The target is dynein light chain roadblock-type 2 from Lepeophtheirus salmonis.

Target sequence: MLVEEMEEKFKRIVSHTRNEDVLGGLIIDEEGSVIKSTLDNKLTETYADFIAELVSNARKLFRNLDDDVTFFRYTTKKFNVMIALDKSFLFVVLTSSYLASNVN

Starting nanobody, numbered sequentially along the chain: QVQLVESGGGLVQAGGSLTLSCVASGRSRGFASMGWFRQAPGKEREFVAAIIMYEGITNYADSVKGRFTISRDDAKNTVYLQMNSLKPEETAVYYCAADYQSTLSPSPSEYGYWGQGTQVTVSS

A model of the two together, with the target as the first chain:
């Protein structure tokens, strides 16, 4: 996959955020090998490991149902994580949770 | 956990050649940048070469330009350093370095991951 195609995929994901502040992004393969990251090393290592495992488990589940996963979005106390699956690549965008500090 | 392991060091006569390899292993083993530094006894760690793994863009220390070549494998988990026309002053421990963010910087502080090193000895 060309670098330009990767950047276009990121822009497409970011365009679907709800005006959330983008904190960074990560591109990994299905095994968790990192291709590109704007996150610091500790965060990159942690999220690459976690997301590769999460996606692997989700794909196993849906393939048992003759289906496949193409997109994840989940929200934590700190931020939102969006994961787009395109062939063998995982495109990850982290944004600030709009309601992360709802109680201030 | 990710690990960097160097190999290919050894004893070589001045004017000779060696190829060093560094293999990244572990769950998050891919890096945006990999490179080589060296450290002779009593000296600070010195930049040799770096490569942006996906794009193949390289940077070399002036002292090795034209004699050393950095490259990577197709899987982008291994970086190589071909060293030709070696000089006795290039005797050092050679370290593999890596970072998840893209960098070609000659500063060791820009690289967050390091191997244990492999000894290269160039006899006169």

All structures and binding effects described here were computed, and none was measured.

The first candidate carried p.Gln101Val in the binder's CDR3. The glutamine had hydrogen-bonded to the backbone of target loop residues Thr38 and Leu39 and rested against Thr38. Predicted affinity decreased sharply, and the model found no reliable way to place the variant. Valine is shorter and has no side-chain amide, so it probably could not replace those bonds.

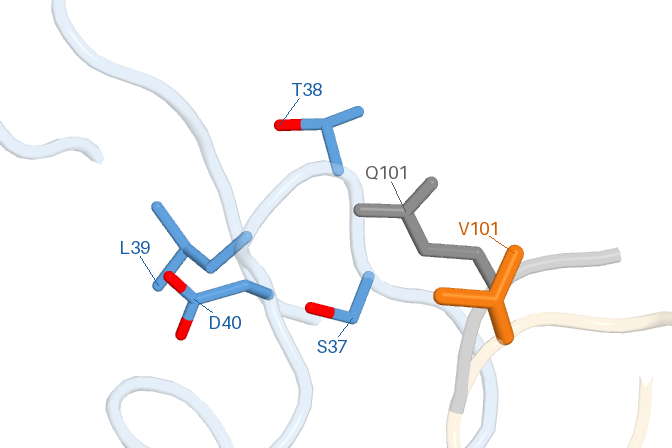
The p.Gln101Val site with target Ser37, Thr38, Leu39 and Asp40, showing the old side chain in gray, the new one in orange and target residues in blue. Each close-up shows one of several predicted models, with close polar atoms joined by dashes; some don't hold up in repeat predictions, and the text doesn't count them.

In CDR1, p.Gly30Phe replaced a glycine whose backbone hydrogen-bonded to target Ser33. This candidate was a far poorer predicted binder than the starting design. No dependable complex emerged. Glycine permits close approach and unusual backbone angles, and a bulky ring may have prevented either.

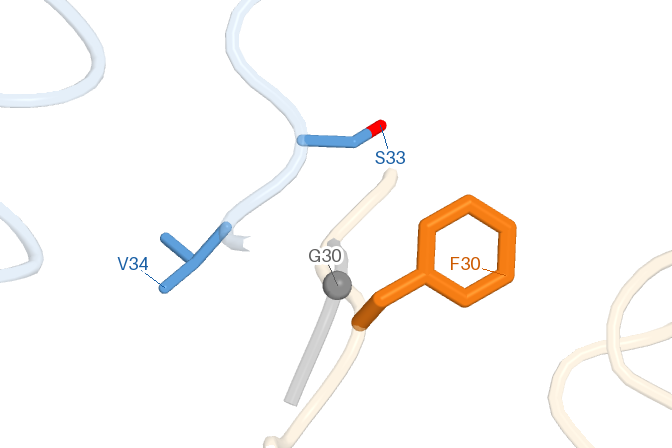
Close-up of p.Gly30Phe with target Ser33 and Val34.

The mutation p.Arg27Tyr, also in CDR1, removed an arginine that lay against Asp49 and formed a salt bridge with Glu53, both on a target helix. Predicted affinity hardly moved, and the starting design was kept. The tyrosine packed against target Glu45 and Asp49. Elsewhere, binder Gly30 gained a backbone hydrogen bond with target Val34, while binder Ser28 lost a hydrogen bond to Asp49. The gains and losses may have roughly cancelled.

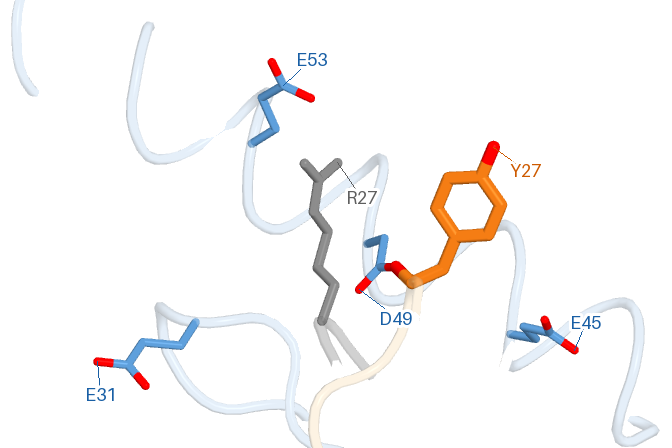
Close-up of p.Arg27Tyr with target Glu31, Glu45, Asp49 and Glu53.

Next came p.Ser109Glu, at a CDR3 position with no lasting contact with the target. The candidate was about as likely to bind, by the model, and was not retained. Glutamate made no lasting contact either, so its charge presumably sat too far away to matter.

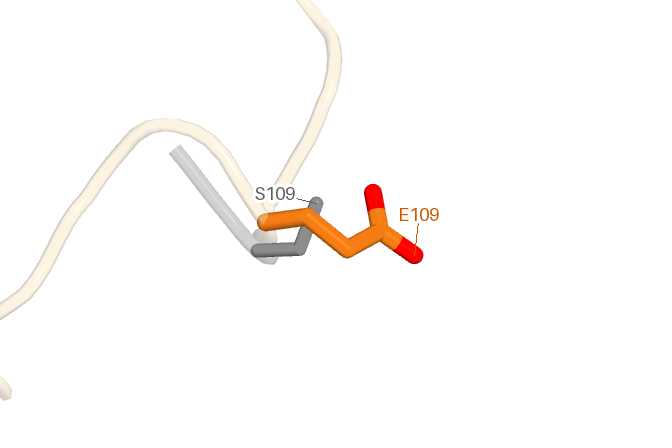
Close-up of p.Ser109Glu, with no target residue near enough to be drawn.

With p.Tyr100Ile, CDR3 gave up a tyrosine that packed against target Val34, Asn41, Thr44 and Glu45 and hydrogen-bonded to Asn41 through its backbone. The mutation was expected to reduce affinity greatly. The variant could not be positioned with confidence, which suggested that a compact, branched side chain was no substitute for tyrosine's long, flat one.

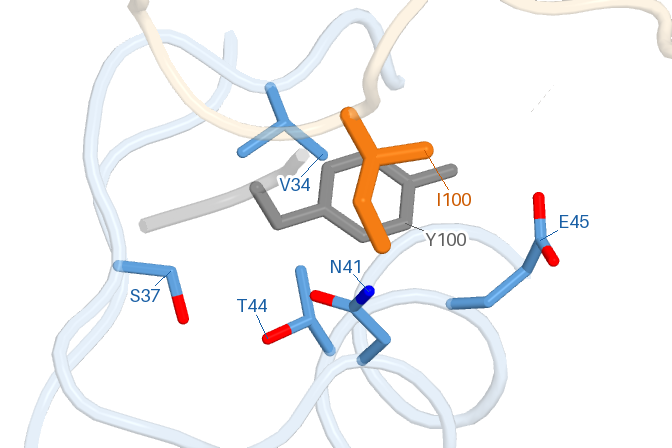
Close-up of p.Tyr100Ile with target Val34, Ser37, Asn41, Thr44 and Glu45.

Another CDR3 tyrosine, which touched target Asn41 and hydrogen-bonded to Glu45, was exchanged in p.Tyr113Ser. Predicted binding was essentially unchanged, so the starting design remained the best design so far. The serine made no persistent contact. Hydrogen bonds also disappeared between binder Ser28 and target Asp49, binder Tyr100 and target Asn41, and binder Gln101 and target Thr38, while Gly30 gained the backbone bond with Val34. The contacts did not explain why so many losses cost so little.

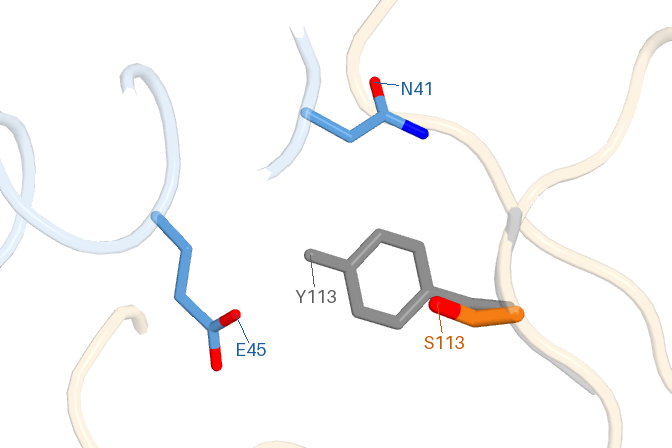
Close-up of p.Tyr113Ser with target Asn41 and Glu45.

Back in CDR1, p.Ser28Thr altered a serine that packed against target Glu45 and hydrogen-bonded to Asp49 through both backbone and side chain. This candidate was a better predicted binder and became the best design so far. Threonine only grazed target Gly32, Glu45, Ala48 and Asp49, but neighboring binder Arg27 gained a salt bridge with Asp49. The branched side chain may have settled the loop more favorably, and serine's hydrogen bonds appeared to be dispensable.

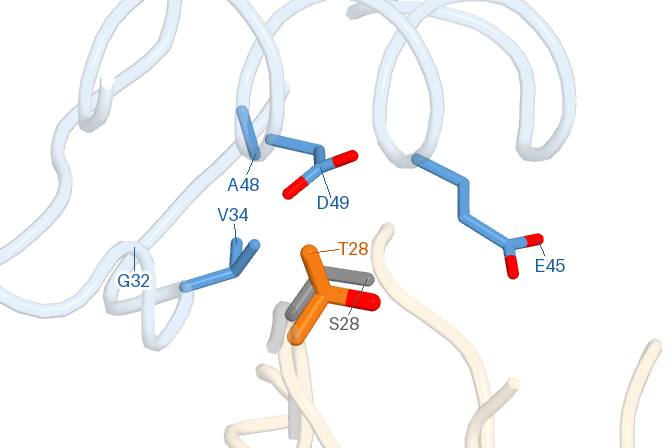
Close-up of p.Ser28Thr with target Gly32, Val34, Glu45, Ala48 and Asp49.

On that Thr28 background, p.Tyr54Trp enlarged a CDR2 residue that hydrogen-bonded to the backbone of target Met1 and lay against Met6 and Ile35. Predicted affinity stayed about level, and the tyrosine was kept. Tryptophan preserved those interactions and also reached target Phe89. Binder Thr28 now packed against target Glu45, and binder Glu55 formed a salt bridge with target Lys36. This hydrophobic patch seemed to accept either ring, with no evident reward for the extra contacts.

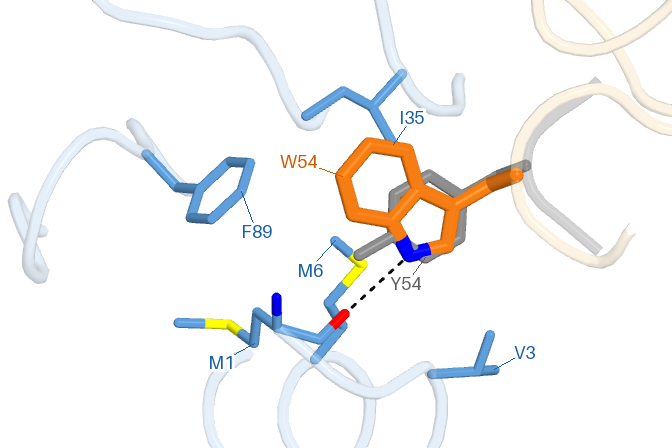
Close-up of p.Tyr54Trp with target Met1, Val3, Met6, Ile35 and Phe89.

The candidate with p.Arg27His replaced the binder arginine that by now formed salt bridges with both target Asp49 and Glu53. The change was predicted to diminish binding relative to the best design so far. Histidine managed only a hydrogen bond to Asp49. Being shorter and mostly uncharged, it probably suited this acidic surface less well. Charge was unlikely to be the whole story, since tyrosine had been tolerated here on the earlier background, perhaps because it offered packing in return.

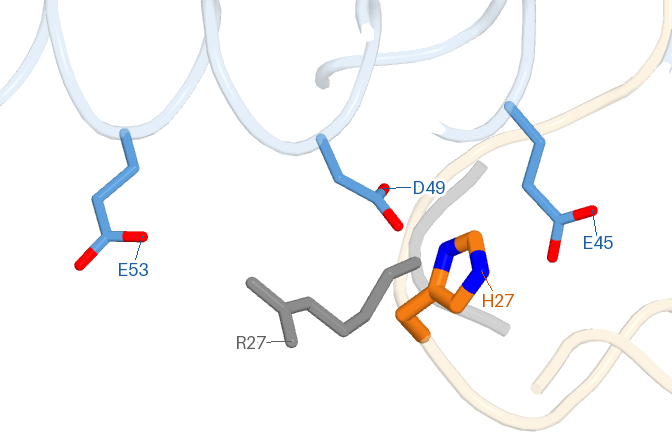
Close-up of p.Arg27His with target Glu45, Asp49 and Glu53.

In p.Thr28Val, a methyl group took the place of the hydroxyl on the binder threonine, which had only brushed target Gly32, Glu45, Ala48 and Asp49. Predicted affinity increased, and this became the best design so far, against which later candidates were compared. Valine packed against Glu45, Ala48 and Asp49. Although acidic residues flank this spot, their carbon atoms and the alanine offer a nonpolar surface. The progression from serine through threonine to valine suggested that covering it mattered more than hydrogen bonding.

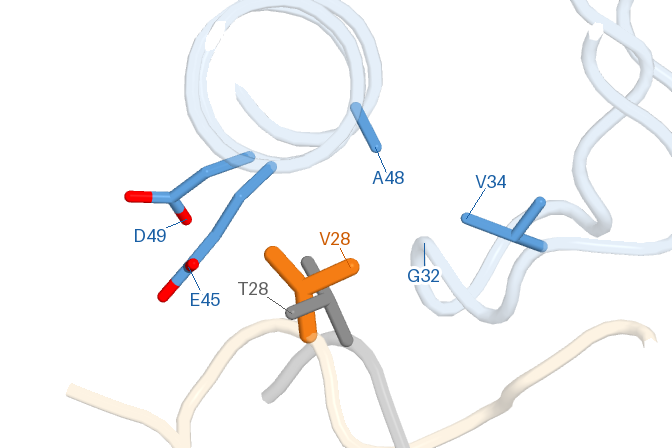
Close-up of p.Thr28Val with target Gly32, Val34, Glu45, Ala48 and Asp49.

The CDR3 mutation p.Ser102Phe put a large ring where serine had made only glancing contact with target Lys36. By the model, the candidate was much less likely to bind. Phenylalanine packed against target Val3 and Lys36, and binder Tyr100 gained a backbone hydrogen bond with target Ser37. However, Tyr100 lost its bond to Asn41, and binder Gln101 lost its bonds to Thr38 and Leu39. Accommodating the ring probably pulled these neighbors out of position.

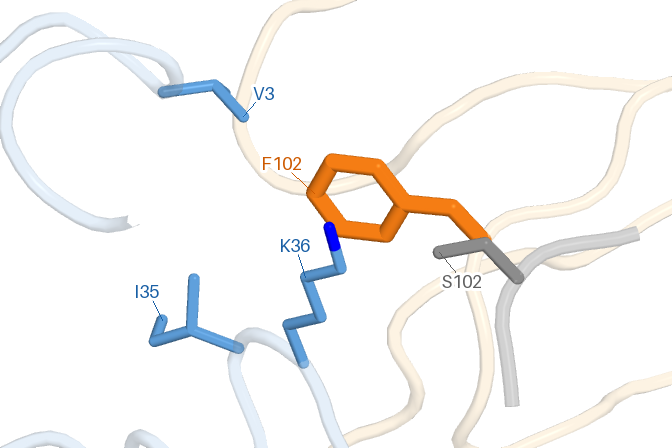
Close-up of p.Ser102Phe with target Val3, Ile35 and Lys36.

With p.Tyr100Thr, a small polar residue replaced the binder tyrosine spanning target Val34, Asn41, Thr44 and Glu45. A large decrease in predicted affinity followed. Threonine hydrogen-bonded to target Leu39 and Asn41 and packed against Asn41 and Thr44, but the whole binder shifted. Its Val28 left Glu45, Ala48 and Asp49 for Val34, its Arg27 made a backbone bond with Val34, and its Arg29 paired with target Asp29. The tyrosine had apparently helped set the binder's orientation, and the new polar contacts did not compensate.

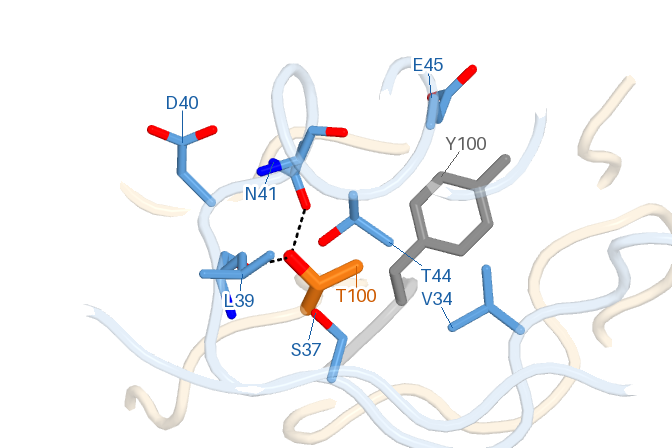
Close-up of p.Tyr100Thr with target Val34, Leu39, Asn41, Thr44 and Glu45.

The mutation p.Gly30Ile changed the CDR1 glycine, which in the best design so far shared a backbone-to-backbone hydrogen bond with target Val34. It was predicted to diminish binding severely. As with phenylalanine, no trustworthy placement was found. Both results pointed to a tight approach or a loop shape incompatible with a bulky side chain, though small replacements went untested.

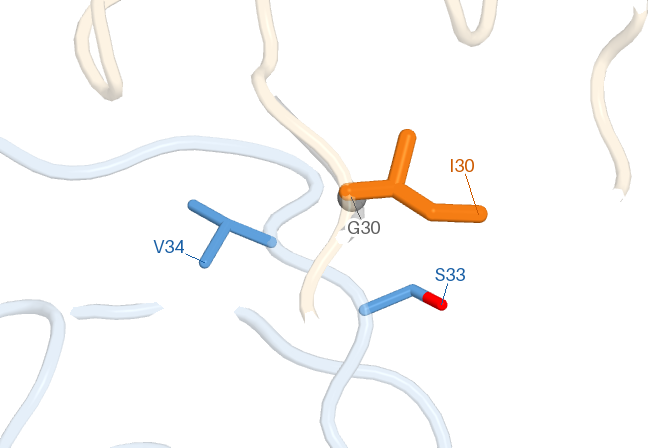
Close-up of p.Gly30Ile with target Ser33 and Val34.

In p.Gln101Leu, the binder again gave up the glutamine that hydrogen-bonded to the backbone of target Thr38 and Leu39. The result was a much poorer predicted binder, with no convincing bound arrangement. Leucine is closer to glutamine in size than valine is, so the missing polar amide looked like the more probable cause for both variants.

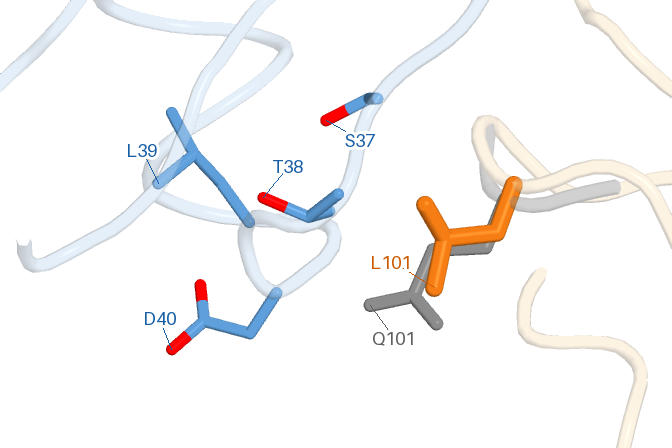
Close-up of p.Gln101Leu, laid onto the earlier design's pose, with target Ser37, Thr38, Leu39 and Asp40.

A smaller aromatic ring entered CDR3 with p.Tyr100His, replacing the tyrosine that lay against target Val34, Asn41, Thr44 and Glu45. This was expected to reduce affinity substantially. Yet histidine kept those contacts and the backbone bond to Asn41, and it added hydrogen bonds with target Ser37 and Glu45. Binder Tyr113 gained packing against Glu45, while Gly30 lost its bond with Val34. The contacts did not readily account for so large a drop, although a smaller, more polar ring may have covered the same surface less effectively.

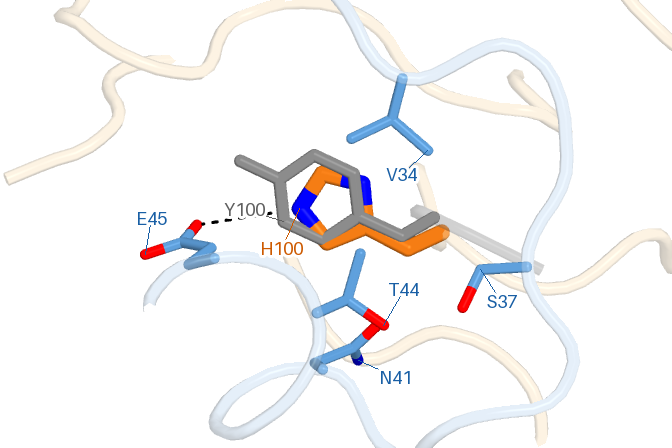
Close-up of p.Tyr100His with target Val34, Ser37, Asn41, Thr44 and Glu45.

The mutation p.Tyr100Leu placed a flexible hydrophobic side chain at the same binder position, in place of the ring packed against target Val34, Asn41, Thr44 and Glu45. Predicted affinity decreased steeply, and the model could not settle on a complex. Taken with isoleucine, threonine and histidine, this suggested that hydrophobicity, hydrogen bonding or aromaticity alone was insufficient, and that tyrosine's size and shape mattered.

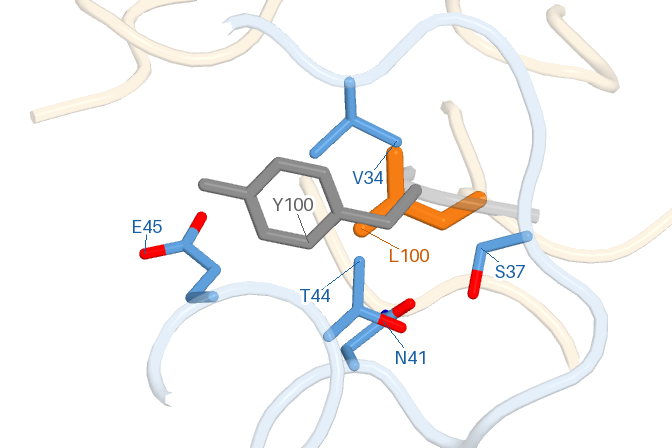
Close-up of p.Tyr100Leu with target Val34, Ser37, Asn41, Thr44 and Glu45.

The best design overall differed from the start only by p.Ser28Val, reached through threonine. It was a far better predicted binder than the starting nanobody, although its modelled interface was only moderately certain.

Final sequence: QVQLVESGGGLVQAGGSLTLSCVASGRVRGFASMGWFRQAPGKEREFVAAIIMYEGITNYADSVKGRFTISRDDAKNTVYLQMNSLKPEETAVYYCAADYQSTLSPSPSEYGYWGQGTQVTVSS

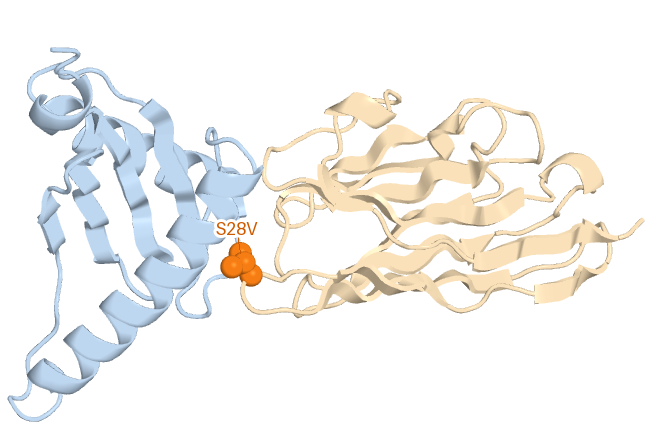
The whole final complex, with the target in pale blue, the binder in pale orange and the side chain that differs from the start as orange spheres.

For this target, the predictions favored a binder built around Tyr100, Gln101 and Gly30: a large aromatic side chain across target Val34, Asn41, Thr44 and Glu45, an amide reaching the backbone of Thr38 and Leu39, and glycine beside Ser33 and Val34. They also favored a small, branched, nonpolar residue at binder position 28, against target Glu45, Ala48 and Asp49. Arginine at position 27 suited the target's Asp49 and Glu53, and either tyrosine or tryptophan at position 54 suited the patch around its Met6 and Ile35. Binder positions 109 and 113 tolerated the substitutions tried.

The predictions argued against bulky residues at binder positions 30 and 102, smaller side chains at 100, aliphatic ones at 101 and histidine at 27. Added contacts were not enough to raise predicted affinity, especially when they came with a disturbed CDR3 or a shifted binder.